User: The target is Ribonuclease VapC, from Verrucomicrobiota bacterium, and the binder is a minibinder of 73 residues.

Target sequence: MEAAVVVLIDTDVLVDYLRDYLPAVRFIEAITDAIGVSVITLAELYVGAAHHEEEHAIEMLVGACTVFDVDGKIARRAGVLRGKYLGSHSVELPDALIAATSELRGARLATLKRKHYPMLADVLVPYRKNR

Starting binder, the first template: MSRFSRASRRRRQRYVLALLRRFKRVLRRLRRRGSRRRRRRLEERVQIAFELVMENDSEAAFEAAMRLLDAVD

The predicted pose of the binder on its target:
């Protein structure tokens, strides 16, 4: 039994980490399990990258992580989930893809957007932000 | 996913996160000083440091990687 425990980190937490927001830094650096990231989150991080140095930081972060691709099974599950929650809970397709990844890869999702993941019973909310 | 042991992957994870934190700290200092030449040198060194840690999970490799970043400043 050699299955690795993976904590799947959502985009909002990683954005905070890259910006040196201390609660995010403390959370990420305390993880002793493997850190996972979806290719969906990877794409979202690059949308927000304005400078070459930010792109470099994303590349390093991804190098530290287990990267989860979206395969056909995850895509199909995400479509079903998105369809189930149309018009409620703010479940957009990127959220559904991340949720499907968490479900089918057995990785526990860590996110600040609990309301975006009504389909997941076991979501870790690592800290709260007063914005 | 990886051919490396679980312990080896966790060491690399820890080392790379530490390198990233150091890179951001040094970069912040260099931005205050406005030195484009030193910032370019930092980017070159961080790539070497990152590759060193990804290829070698030893503490010695990690320490050498950290020194590469510190030497820019």
């Amino acid at each position: 039994m050699e299955a690795a425990v993976v904590v799947l980190i959502d985009t909002d937490v990683l954005v905070d980490y890259l910006r040196d927001y201390l609660p995010a830094v403390r959370f990420i650096e305390a993880i002793t399990d493997a850190i996972g990231v979806s290719v969906i989150t990877l794409a979202e991080l690059y949308v927000g990258a304005a400078h070459h140095e930010e792109e470099h930081a994303i590349e390093m972060l991804v190098g530290a992580c287990t990267v989860f691709d979206v395969d056909g099974k995850i895509a199909r599950r995400a479509g079903v989930l998105r369809g189930k929650y149309l018009g409620s809970h703010s479940v957009e397709l990127p959220d559904a893809l991340i949720a499907a990844t968490s479900e089918l890869r057995g990785a526990r999702l860590a996110t600040l957007k609990r309301k975006h993941y009504p389909m997941l019973a076991d979501v870790l909310v690592p800290y709260r932000k007063n914005r | 996913m990886s051919r490396f042991s679980r312990a080896s992957r966790r060491r690399r994870q820890r080392y790379v996160l530490a390198l990233l934190r150091r890179f951001k700290r040094v970069l912040r200092r260099l931005r205050r000083r406005g030195s484009r030449r030193r910032r370019r040198r930092l980017e070159e060194r961080v790539q070497i440091a990152f590759e060193l840690v990804m290829e070698n999970d030893s503490e010695a490799a990690f320490e050498a990687a950290m020194r590469l970043l510190d030497a820019v400043d």

Everything said here about structure and binding is computed by a structure prediction model, not measured, and real binding may differ. Trial 1 is L27F, in helix 1 of the binder. What does it do?

Expert: Predicted affinity is essentially unchanged, so the template stays as it is. The binder's Leu27 rests against the target's Glu53, and Phe27 rests against the same residue. The larger aromatic ring finds no additional partner, which probably explains why the extra size brings nothing.

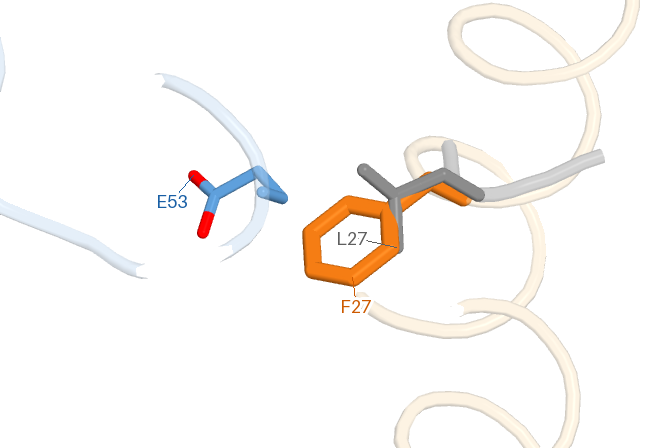
Close-up of L27F beside the target's Glu53, with the old side chain in gray, the new one in orange and the target in blue. Dashes in these pictures mark polar contacts in a single prediction; the discussion ignores those that don't recur across predictions.

User: Trial 2 is R6A, near the start of helix 1. What does Arg6 do in the template, and what happens with alanine there?

Expert: The swap leaves predicted binding about where it was, and the template is kept. Arg6 forms a salt bridge with the target's Glu2 and also hydrogen-bonds to that residue's backbone. Ala6 has no lasting contact with the target at all. Losing a charged pair at no visible cost suggests that this one contributes little, perhaps because it lies at the edge of the interface.

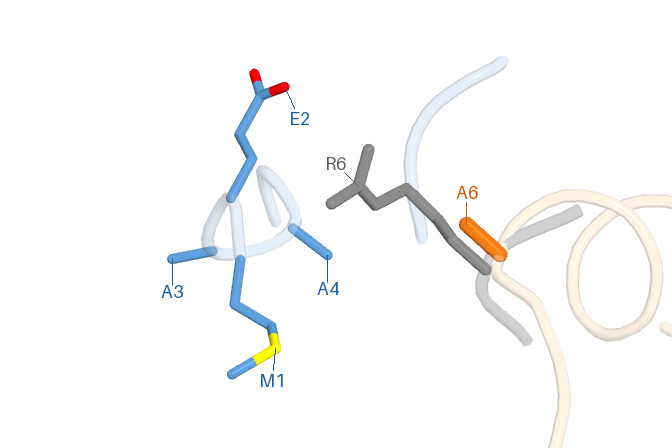
Close-up of R6A, with the target's Met1, Glu2, Ala3 and Ala4.

User: Trial 3 is at the same position: R6D, which reverses the charge. How does it compare with the template, which still has Arg6?

Expert: It is predicted to bind about as well as the template, which again does not change. The salt bridge and the backbone hydrogen bond to the target's Glu2 both go, and Asp6 only grazes the target's Ala4. One might expect an acid near Glu2 to be repelled, but the model shows no contact between the two, and that may be why the reversal is tolerated.

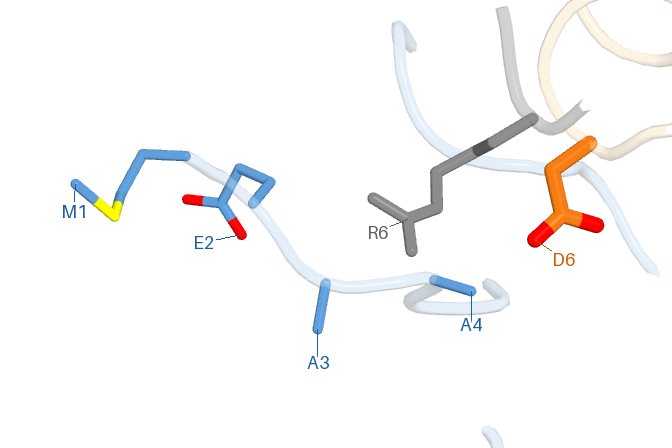
Close-up of R6D, with the target's Met1, Glu2, Ala3 and Ala4.

User: Trial 4 moves further along helix 1, to V16I. Val16 faces the target's Met60 and Ala64. What does isoleucine do?

Expert: V16I is predicted to strengthen binding, by a plain margin, and it is carried forward. Ile16 keeps both of the valine's neighbours, Met60 and Ala64. Elsewhere, the binder's Phe50 in helix 2 gains a contact with the target's Glu59. The likely reason for the gain is size: isoleucine is slightly larger than valine and just as greasy, so it can cover more of a nonpolar patch.

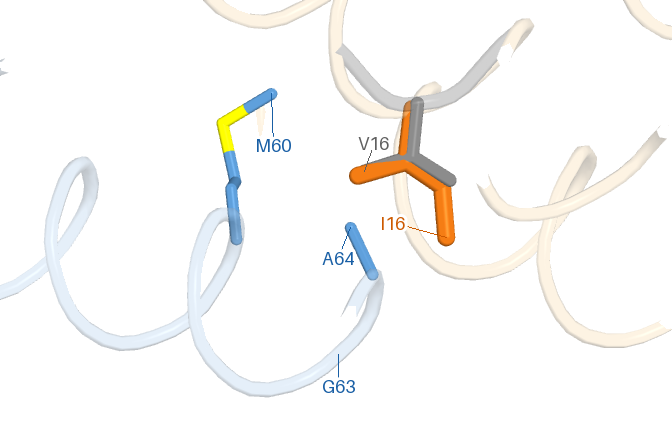
Close-up of V16I, with the target's Met60, Gly63 and Ala64.

User: So the template now has Ile16. Trial 5 is L20D, one helical turn further on. What was Leu20 touching, and how does aspartate fare?

Expert: This swap is predicted to weaken binding greatly, so the template keeps Leu20. That leucine lies among the target's Tyr17, Ala57, Met60 and Leu61. Asp20 still touches Ala57 and Leu61 but loses Tyr17 and Met60. The damage spreads, too: the binder's Ile16 and Leu19 both lose their contact with Met60, and Arg6 loses its salt bridge with Glu2. Arg21 picks up Tyr17 and Leu18, and Arg10 gains a contact with Thr32, but these don't make up for it. The inference is that a negative charge is a poor fit for a largely nonpolar pocket.

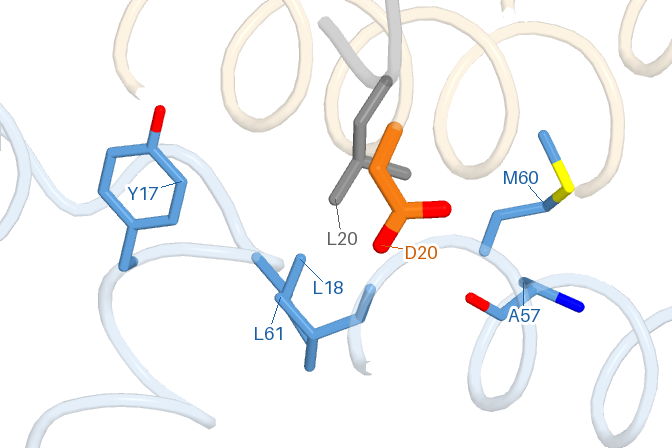
Close-up of L20D, with the target's Tyr17, Leu18, Ala57, Met60 and Leu61.

User: Trial 6 goes to helix 2 with V46S. Val46 sits against the target's His56 and Met60. What does serine do there?

Expert: Predicted affinity is much higher, and Ser46 joins the template. The swap gives up the contact with Met60, but Ser46 stays against His56 and forms a hydrogen bond with it. The neighbours shift as well. The binder's Gln47 now touches and hydrogen-bonds to His56, while Glu43 moves from the target's Glu53 to His52. Arg6 loses its salt bridge with Glu2, a loss that trials 2 and 3 already suggest is affordable. A small polar side chain probably suits the polar His56 better than valine does.

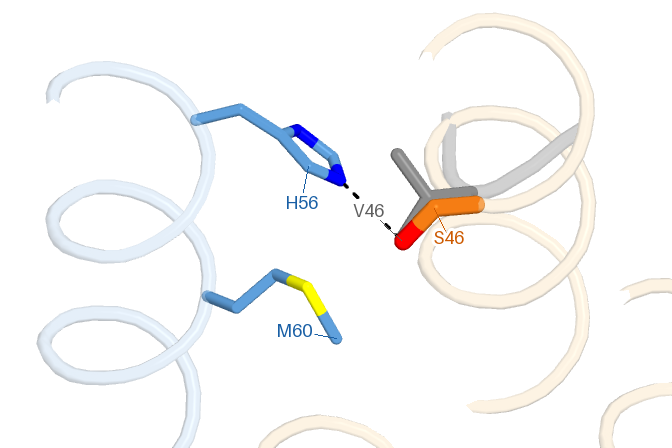
Close-up of V46S, with the target's His56 and Met60.

User: With Ile16 and Ser46 in the template, trial 7 is F23Y in helix 1. Phe23 lies against the target's Glu53 and His56. What does the added hydroxyl group change?

Expert: Very little: predicted affinity is about the same, and the template keeps Phe23 for now. Tyr23 stays against His56 and gains a hydrogen bond to the backbone of Glu53, in place of the phenylalanine's packing on that residue. Both side chains are aromatic and similar in size, so the site seems able to take either one.

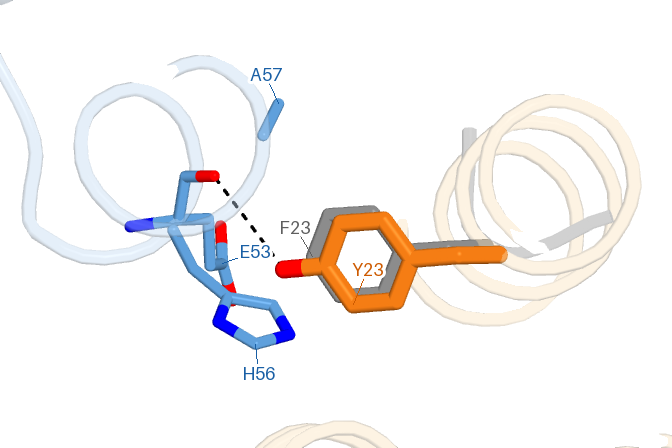
Close-up of F23Y, with the target's Glu53, His56 and Ala57.

User: Trial 8 combines three swaps, F23Y/K24L/E43L. Lys24 hydrogen-bonds to the backbone of the target's Tyr17, pairs with Asp20 and touches Leu18. Glu43, in helix 2, touches His52 and His56. What is the combined result?

Expert: The combination is predicted to strengthen binding plainly, and all three swaps enter the template. Tyr23 has its hydrogen bond to the backbone of Glu53 and touches Glu53, His56 and Ala57. Leu24 gives up the lysine's polar links and keeps only Leu18, but the binder's Arg25 now forms a salt bridge with Asp20, so that acid is still paired. Leu43 keeps His56 and drops His52. Phe50 gains His56, Arg21 gains Val25, and Gln47 loses its hydrogen bond to His56.

F23Y alone made no difference in trial 7, so the gain probably needs K24L, E43L or both. No trial separates those two. Leucine against Leu18 is at least a sensible match of nonpolar groups.

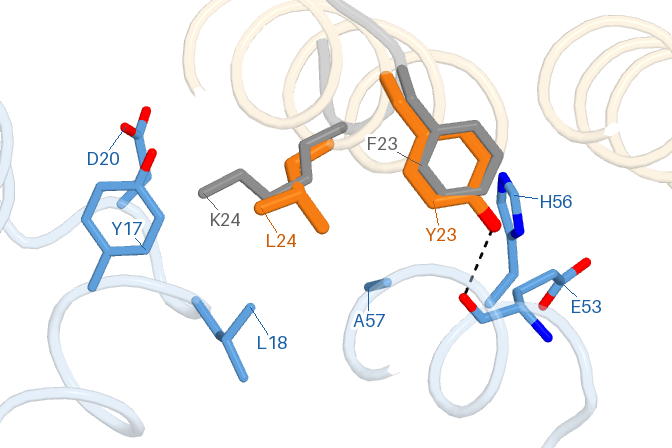
Close-up of F23Y and K24L, with the target's Tyr17, Leu18, Asp20, Glu53, His56 and Ala57.

User: The template now carries Ile16, Tyr23, Leu24, Leu43 and Ser46. Trial 9 returns to position 27 with L27M. Does methionine behave differently from leucine?

Expert: Not noticeably. Predicted affinity holds level and the template remains. Met27 rests against the target's Glu53, just as Leu27 does. Arg10 gains a contact with Asp33, while Arg31 loses a salt bridge with Glu54. Together with L27F in trial 1, this suggests that position 27 accepts nonpolar side chains of various shapes, since each meets the same single residue.

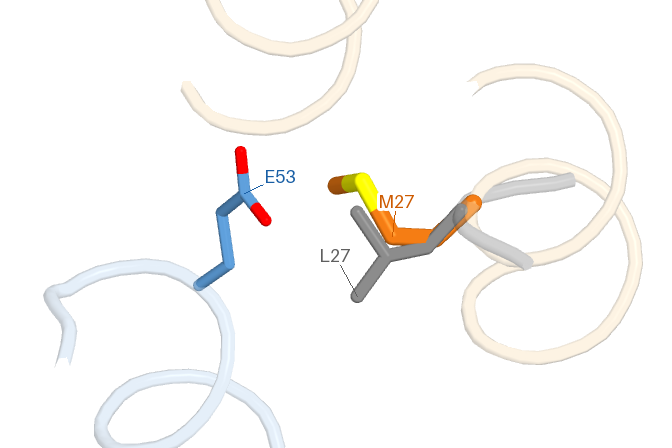
Close-up of L27M beside the target's Glu53.

User: Trial 10 is R9K/Q13R/R39I. Arg9 has no lasting contact with the target. Gln13 hydrogen-bonds to the backbone of Asp33 and Ile35 and touches Ile35. Arg39, in helix 2, pairs with Glu53. What happens when all three change?

Expert: The triple swap comes out level with the template, which is retained. Lys9 is as idle as Arg9. Arg13 hydrogen-bonds to the backbone of Ile31 and Asp33 and touches Ile35 and Ala64. Ile39 keeps contact with Glu53 but can't form a salt bridge. At a distance, Arg28 loses its salt bridge with Asp20, and both Phe50 and Met54 lose Gly63, while Leu20 gains Leu18 and Arg21 gains Tyr17. Gains and losses may be cancelling out, but the contacts alone don't settle it.

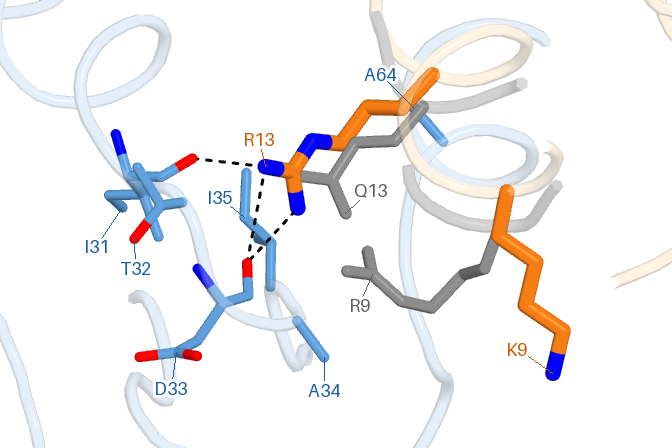
Close-up of Q13R and R9K, with the target's Ile31, Thr32, Asp33, Ala34, Ile35 and Ala64.

User: Trial 11 is R25S/Q47V/M54Y. Arg25 pairs with the target's Asp20, Gln47 touches His56, and Met54 touches Gly63. How does this set do?

Expert: Predicted binding is about equal to the template's, so nothing is carried forward. Ser25 has no steady contact, and the salt bridge with Asp20 is gone. Val47 stays against His56, and Tyr54 only brushes Gly63. Arg28 also pairs with Asp20 in the template, which may soften the loss of Arg25, though three swaps at once prevent a firm reading.

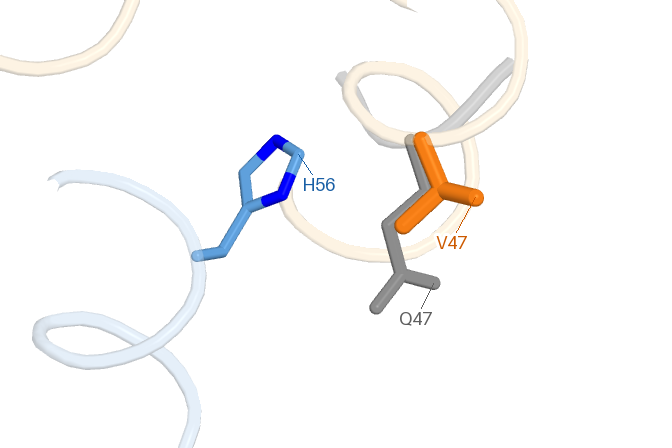
Close-up of Q47V beside the target's His56.

User: Trial 12 is R6I/L19V/R28N, all in helix 1. In the current template, Arg6 only skims Ala4, Leu19 lies against Met60, and Arg28 pairs with Asp20. What is the outcome?

Expert: There is no meaningful change in predicted affinity, and the template stands. Ile6 finds new contacts with the target's Met1 and Glu2. Val19 meets Met60 only lightly, and Asn28 has no lasting contact, so its salt bridge disappears. Arg21 gives up its salt bridge with Glu29 for contact with Tyr17 and a hydrogen bond to that residue's backbone. Arg10 gains Asp33, and Met54 loses Gly63. The contacts don't show which changes, if any, offset the others.

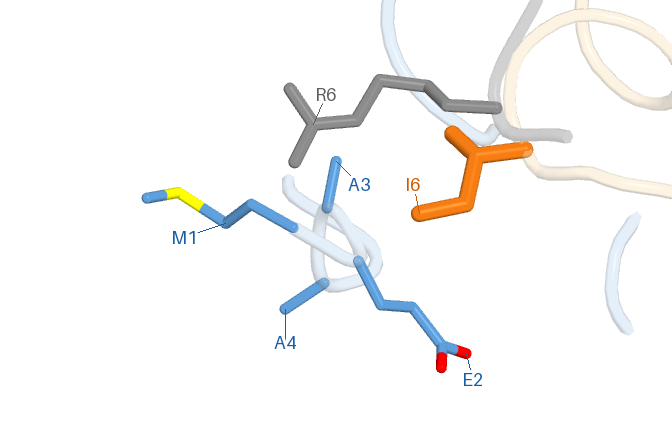
Close-up of R6I, with the target's Met1, Glu2, Ala3 and Ala4.

User: Trial 13 is L20F/Y23R/L27F. Leu20 sits against Ala57, Met60 and Leu61, Tyr23 against Glu53, His56 and Ala57, and Leu27 against Glu53. What do these three do together?

Expert: They are predicted to weaken binding by a wide margin, so the template is untouched. Phe20 keeps only Leu61. Arg23 holds the hydrogen bond to the backbone of Glu53 and adds one to His56, but of the tyrosine's packing it keeps only Ala57. Phe27 adds His51 to Glu53. Around them, Ile16 and Leu19 lose Met60, and Leu17 loses Ala64.

L27F was neutral on an earlier template, so it is a less likely culprit, but L20F and Y23R can't be told apart here. The loss of nonpolar contact around Met60 is the plausible common thread, and it resembles the L20D trial.

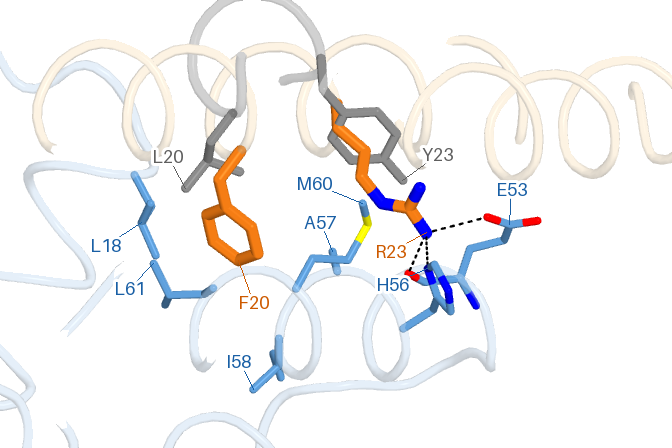
Close-up of L20F and Y23R, with the target's Leu18, Glu53, His56, Ala57, Ile58, Met60 and Leu61.

User: Trial 14 is R10W/L19W/F50L. Arg10 hydrogen-bonds to the backbone of Thr32, Leu19 touches Met60, and Phe50 touches His56, Glu59, Met60 and Gly63. How does it compare?

Expert: Predicted affinity is far lower, and the template is kept. Yet the direct contacts look largely intact. Trp10 keeps the hydrogen bond to the backbone of Thr32 and touches that residue too, Trp19 still meets Met60, and Leu50 loses only Gly63. Arg25 and Arg28 both lose their salt bridges with Asp20, but other trials lose one or both without a drop. The contacts therefore don't explain the size of the fall, and no single swap can be blamed.

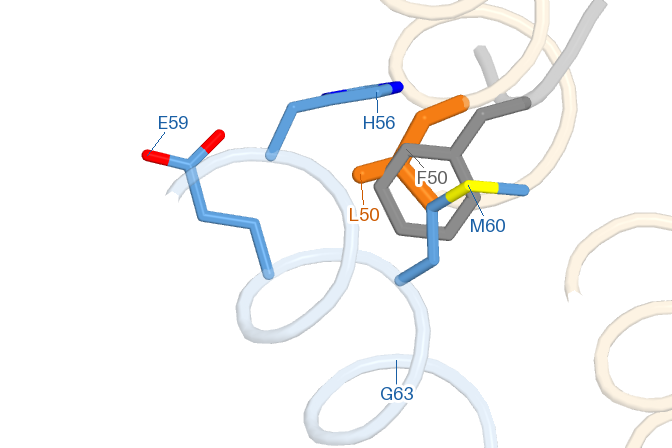
Close-up of F50L, with the target's His56, Glu59, Met60 and Gly63.

User: Trial 15 is L43F alone, in helix 2, where Leu43 rests against the target's His56. What does the aromatic ring do?

Expert: It is predicted to bind as well as the template, no better and no worse, so Leu43 stays. Phe43 touches His52 as well as His56, and Arg21 gains Tyr17. The wider reach brings no predicted benefit, which suggests that a nonpolar side chain of either size is enough here.

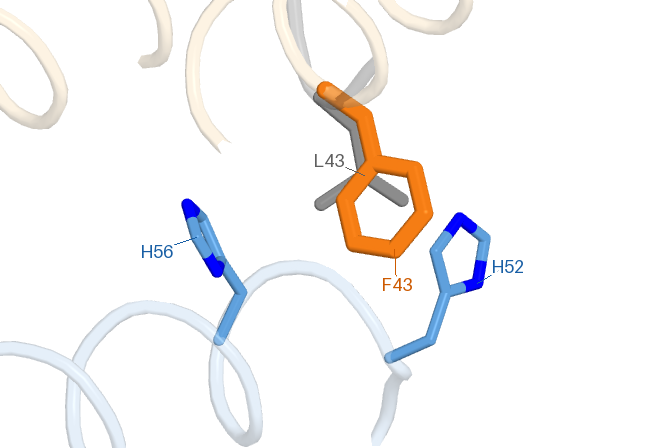
Close-up of L43F, with the target's His52 and His56.

User: Trial 16 is R10H. Arg10 hydrogen-bonds to the backbone of the target's Thr32. Can histidine stand in for it?

Expert: In the prediction it can: affinity is about the same, and the template doesn't move. His10 keeps the hydrogen bond to the backbone of Thr32 and also touches the residue itself, while Arg21 gains Tyr17. Keeping that one bond is probably what makes the two side chains interchangeable.

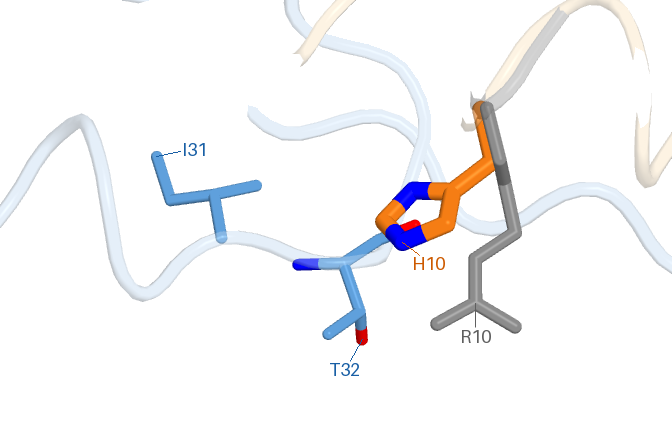
Close-up of R10H, with the target's Ile31 and Thr32.

User: Trial 17 goes back to position 6 with R6Y. What does tyrosine find there?

Expert: It finds new partners, but predicted affinity hardly shifts, and the template is unchanged. Tyr6 touches the target's Ala3 and hydrogen-bonds to Asp33, and Arg10 gains Asp33 and Ala34. Against that, the salt bridges from Arg21 to Glu29 and from Arg25 to Asp20 are lost, though Arg21 gains a hydrogen bond to the backbone of Tyr17. The new contacts may simply be paid for by the lost ones.

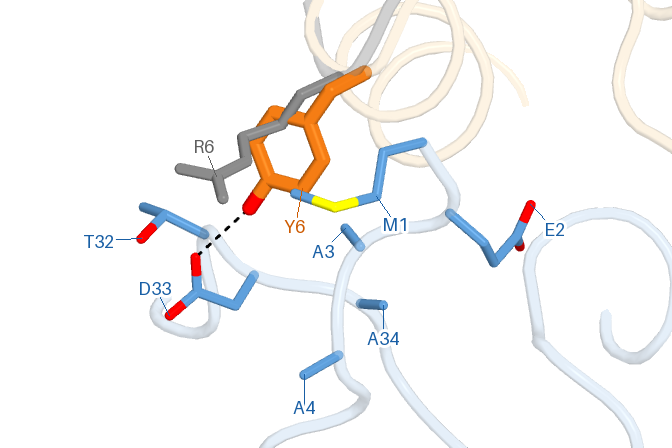
Close-up of R6Y, with the target's Met1, Glu2, Ala3, Ala4, Thr32, Asp33 and Ala34.

User: Trial 18 takes Q13R, one of the swaps from trial 10, and tests it alone. What does it show?

Expert: Alone, it is also neutral in the prediction, and Gln13 remains in the template. Arg13 again hydrogen-bonds to the backbone of Ile31 and Asp33 and touches Ile35 and Ala64. Leu20 gains Leu18 and Arg21 gains Tyr17, while Arg25 and Arg28 lose their salt bridges with Asp20 and Phe50 loses Gly63. Both side chains are polar and can bond to the backbone of this loop, which probably accounts for the tie.

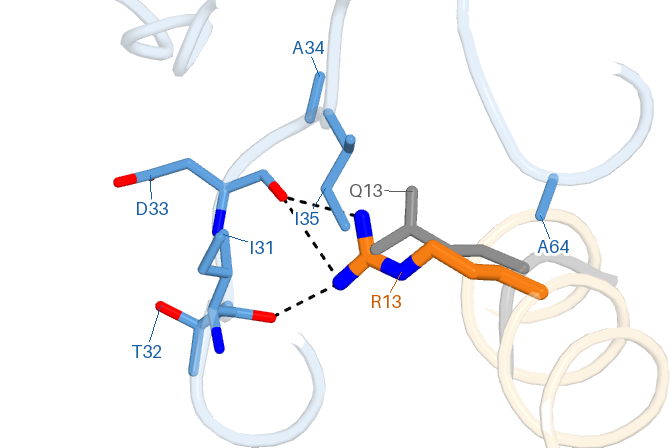
Close-up of Q13R, with the target's Ile31, Thr32, Asp33, Ala34, Ile35 and Ala64.

User: Trial 19 is R9I/I16L/L17M. Arg9 has no lasting contact, Ile16 touches Met60 and Ala64, and Leu17 touches Tyr17 and Ala64. What happens?

Expert: Predicted binding is on a par with the template, which keeps its own residues. Ile9 just skims Ala34. Leu16 exchanges Met60 for Gly63 and keeps Ala64, while Met17 adds Leu61 to Tyr17 and Ala64. All the residues swapped in are nonpolar, and the greasy surface at positions 16 and 17 seems to accept such rearrangements.

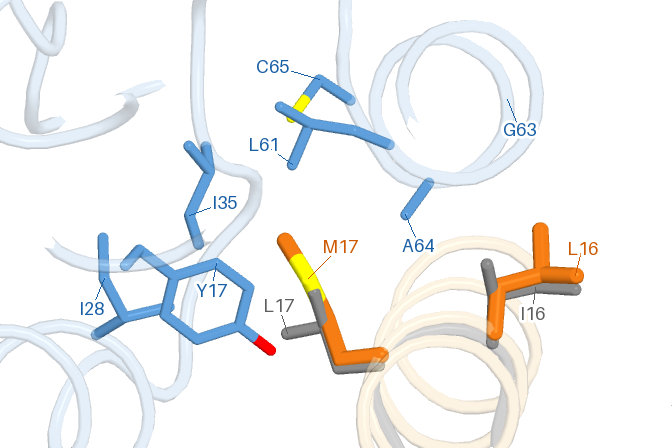
Close-up of L17M and I16L, with the target's Tyr17, Ile28, Ile35, Leu61, Gly63, Ala64 and Cys65.

User: Which design is best overall, then?

Expert: The template as it stood after trial 8, which differs from the start by V16I, F23Y, K24L, E43L and V46S. It is predicted to bind far more strongly than the starting design, and the model is confident in its interface.

Final design: MSRFSRASRRRRQRYILALLRRYLRVLRRLRRRGSRRRRRRLLERSQIAFELVMENDSEAAFEAAMRLLDAVD

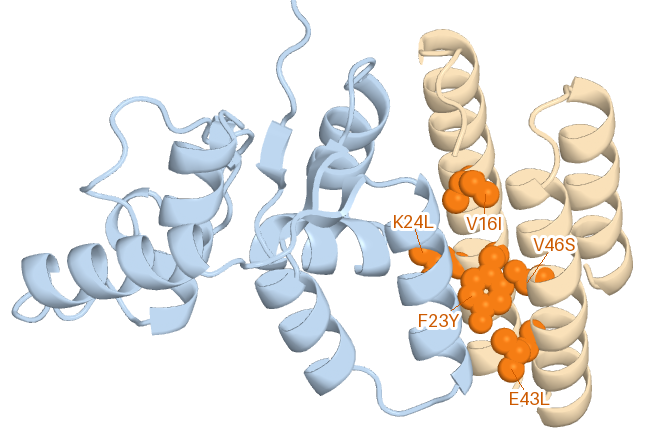
The whole complex, with the target in pale blue, the binder in pale orange and the side chains that differ from the start as orange spheres.

User: What does this target want from a binder?

Expert: The predictions favor a nonpolar ridge along helix 1, facing the target's Tyr17, Ala57, Met60, Leu61 and Ala64. Position 20 is its most sensitive point: leucine is favored, aspartate is strongly disfavored, and phenylalanine is doubtful, having failed only in company. Position 16 favors isoleucine over valine, and position 17 takes leucine or, in a combined trial, methionine.

Around His56, the clearest single lesson is a small polar residue at position 46, where serine is much preferred to valine. Position 23 accepts phenylalanine or tyrosine, and arginine there is suspect but unproven. Nonpolar residues at 24 and 43 came in with a gain, though their shares are unknown. Phenylalanine at 50 touches several target residues and is best kept, since its one replacement was part of a poor combination.

At the loop around Thr32 to Ile35, a side chain that bonds to the backbone serves well: arginine or histidine at 10, glutamine or arginine at 13. Position 6 is permissive, and position 27 takes leucine, phenylalanine or methionine. Salt bridges with Asp20 and Glu53 look individually expendable, though mostly on the evidence of combined swaps.

What the predictions advise against most clearly is placing a negative charge in the nonpolar patch. They also caution against judging a design by its number of contacts, since several swaps gain contacts without any predicted benefit.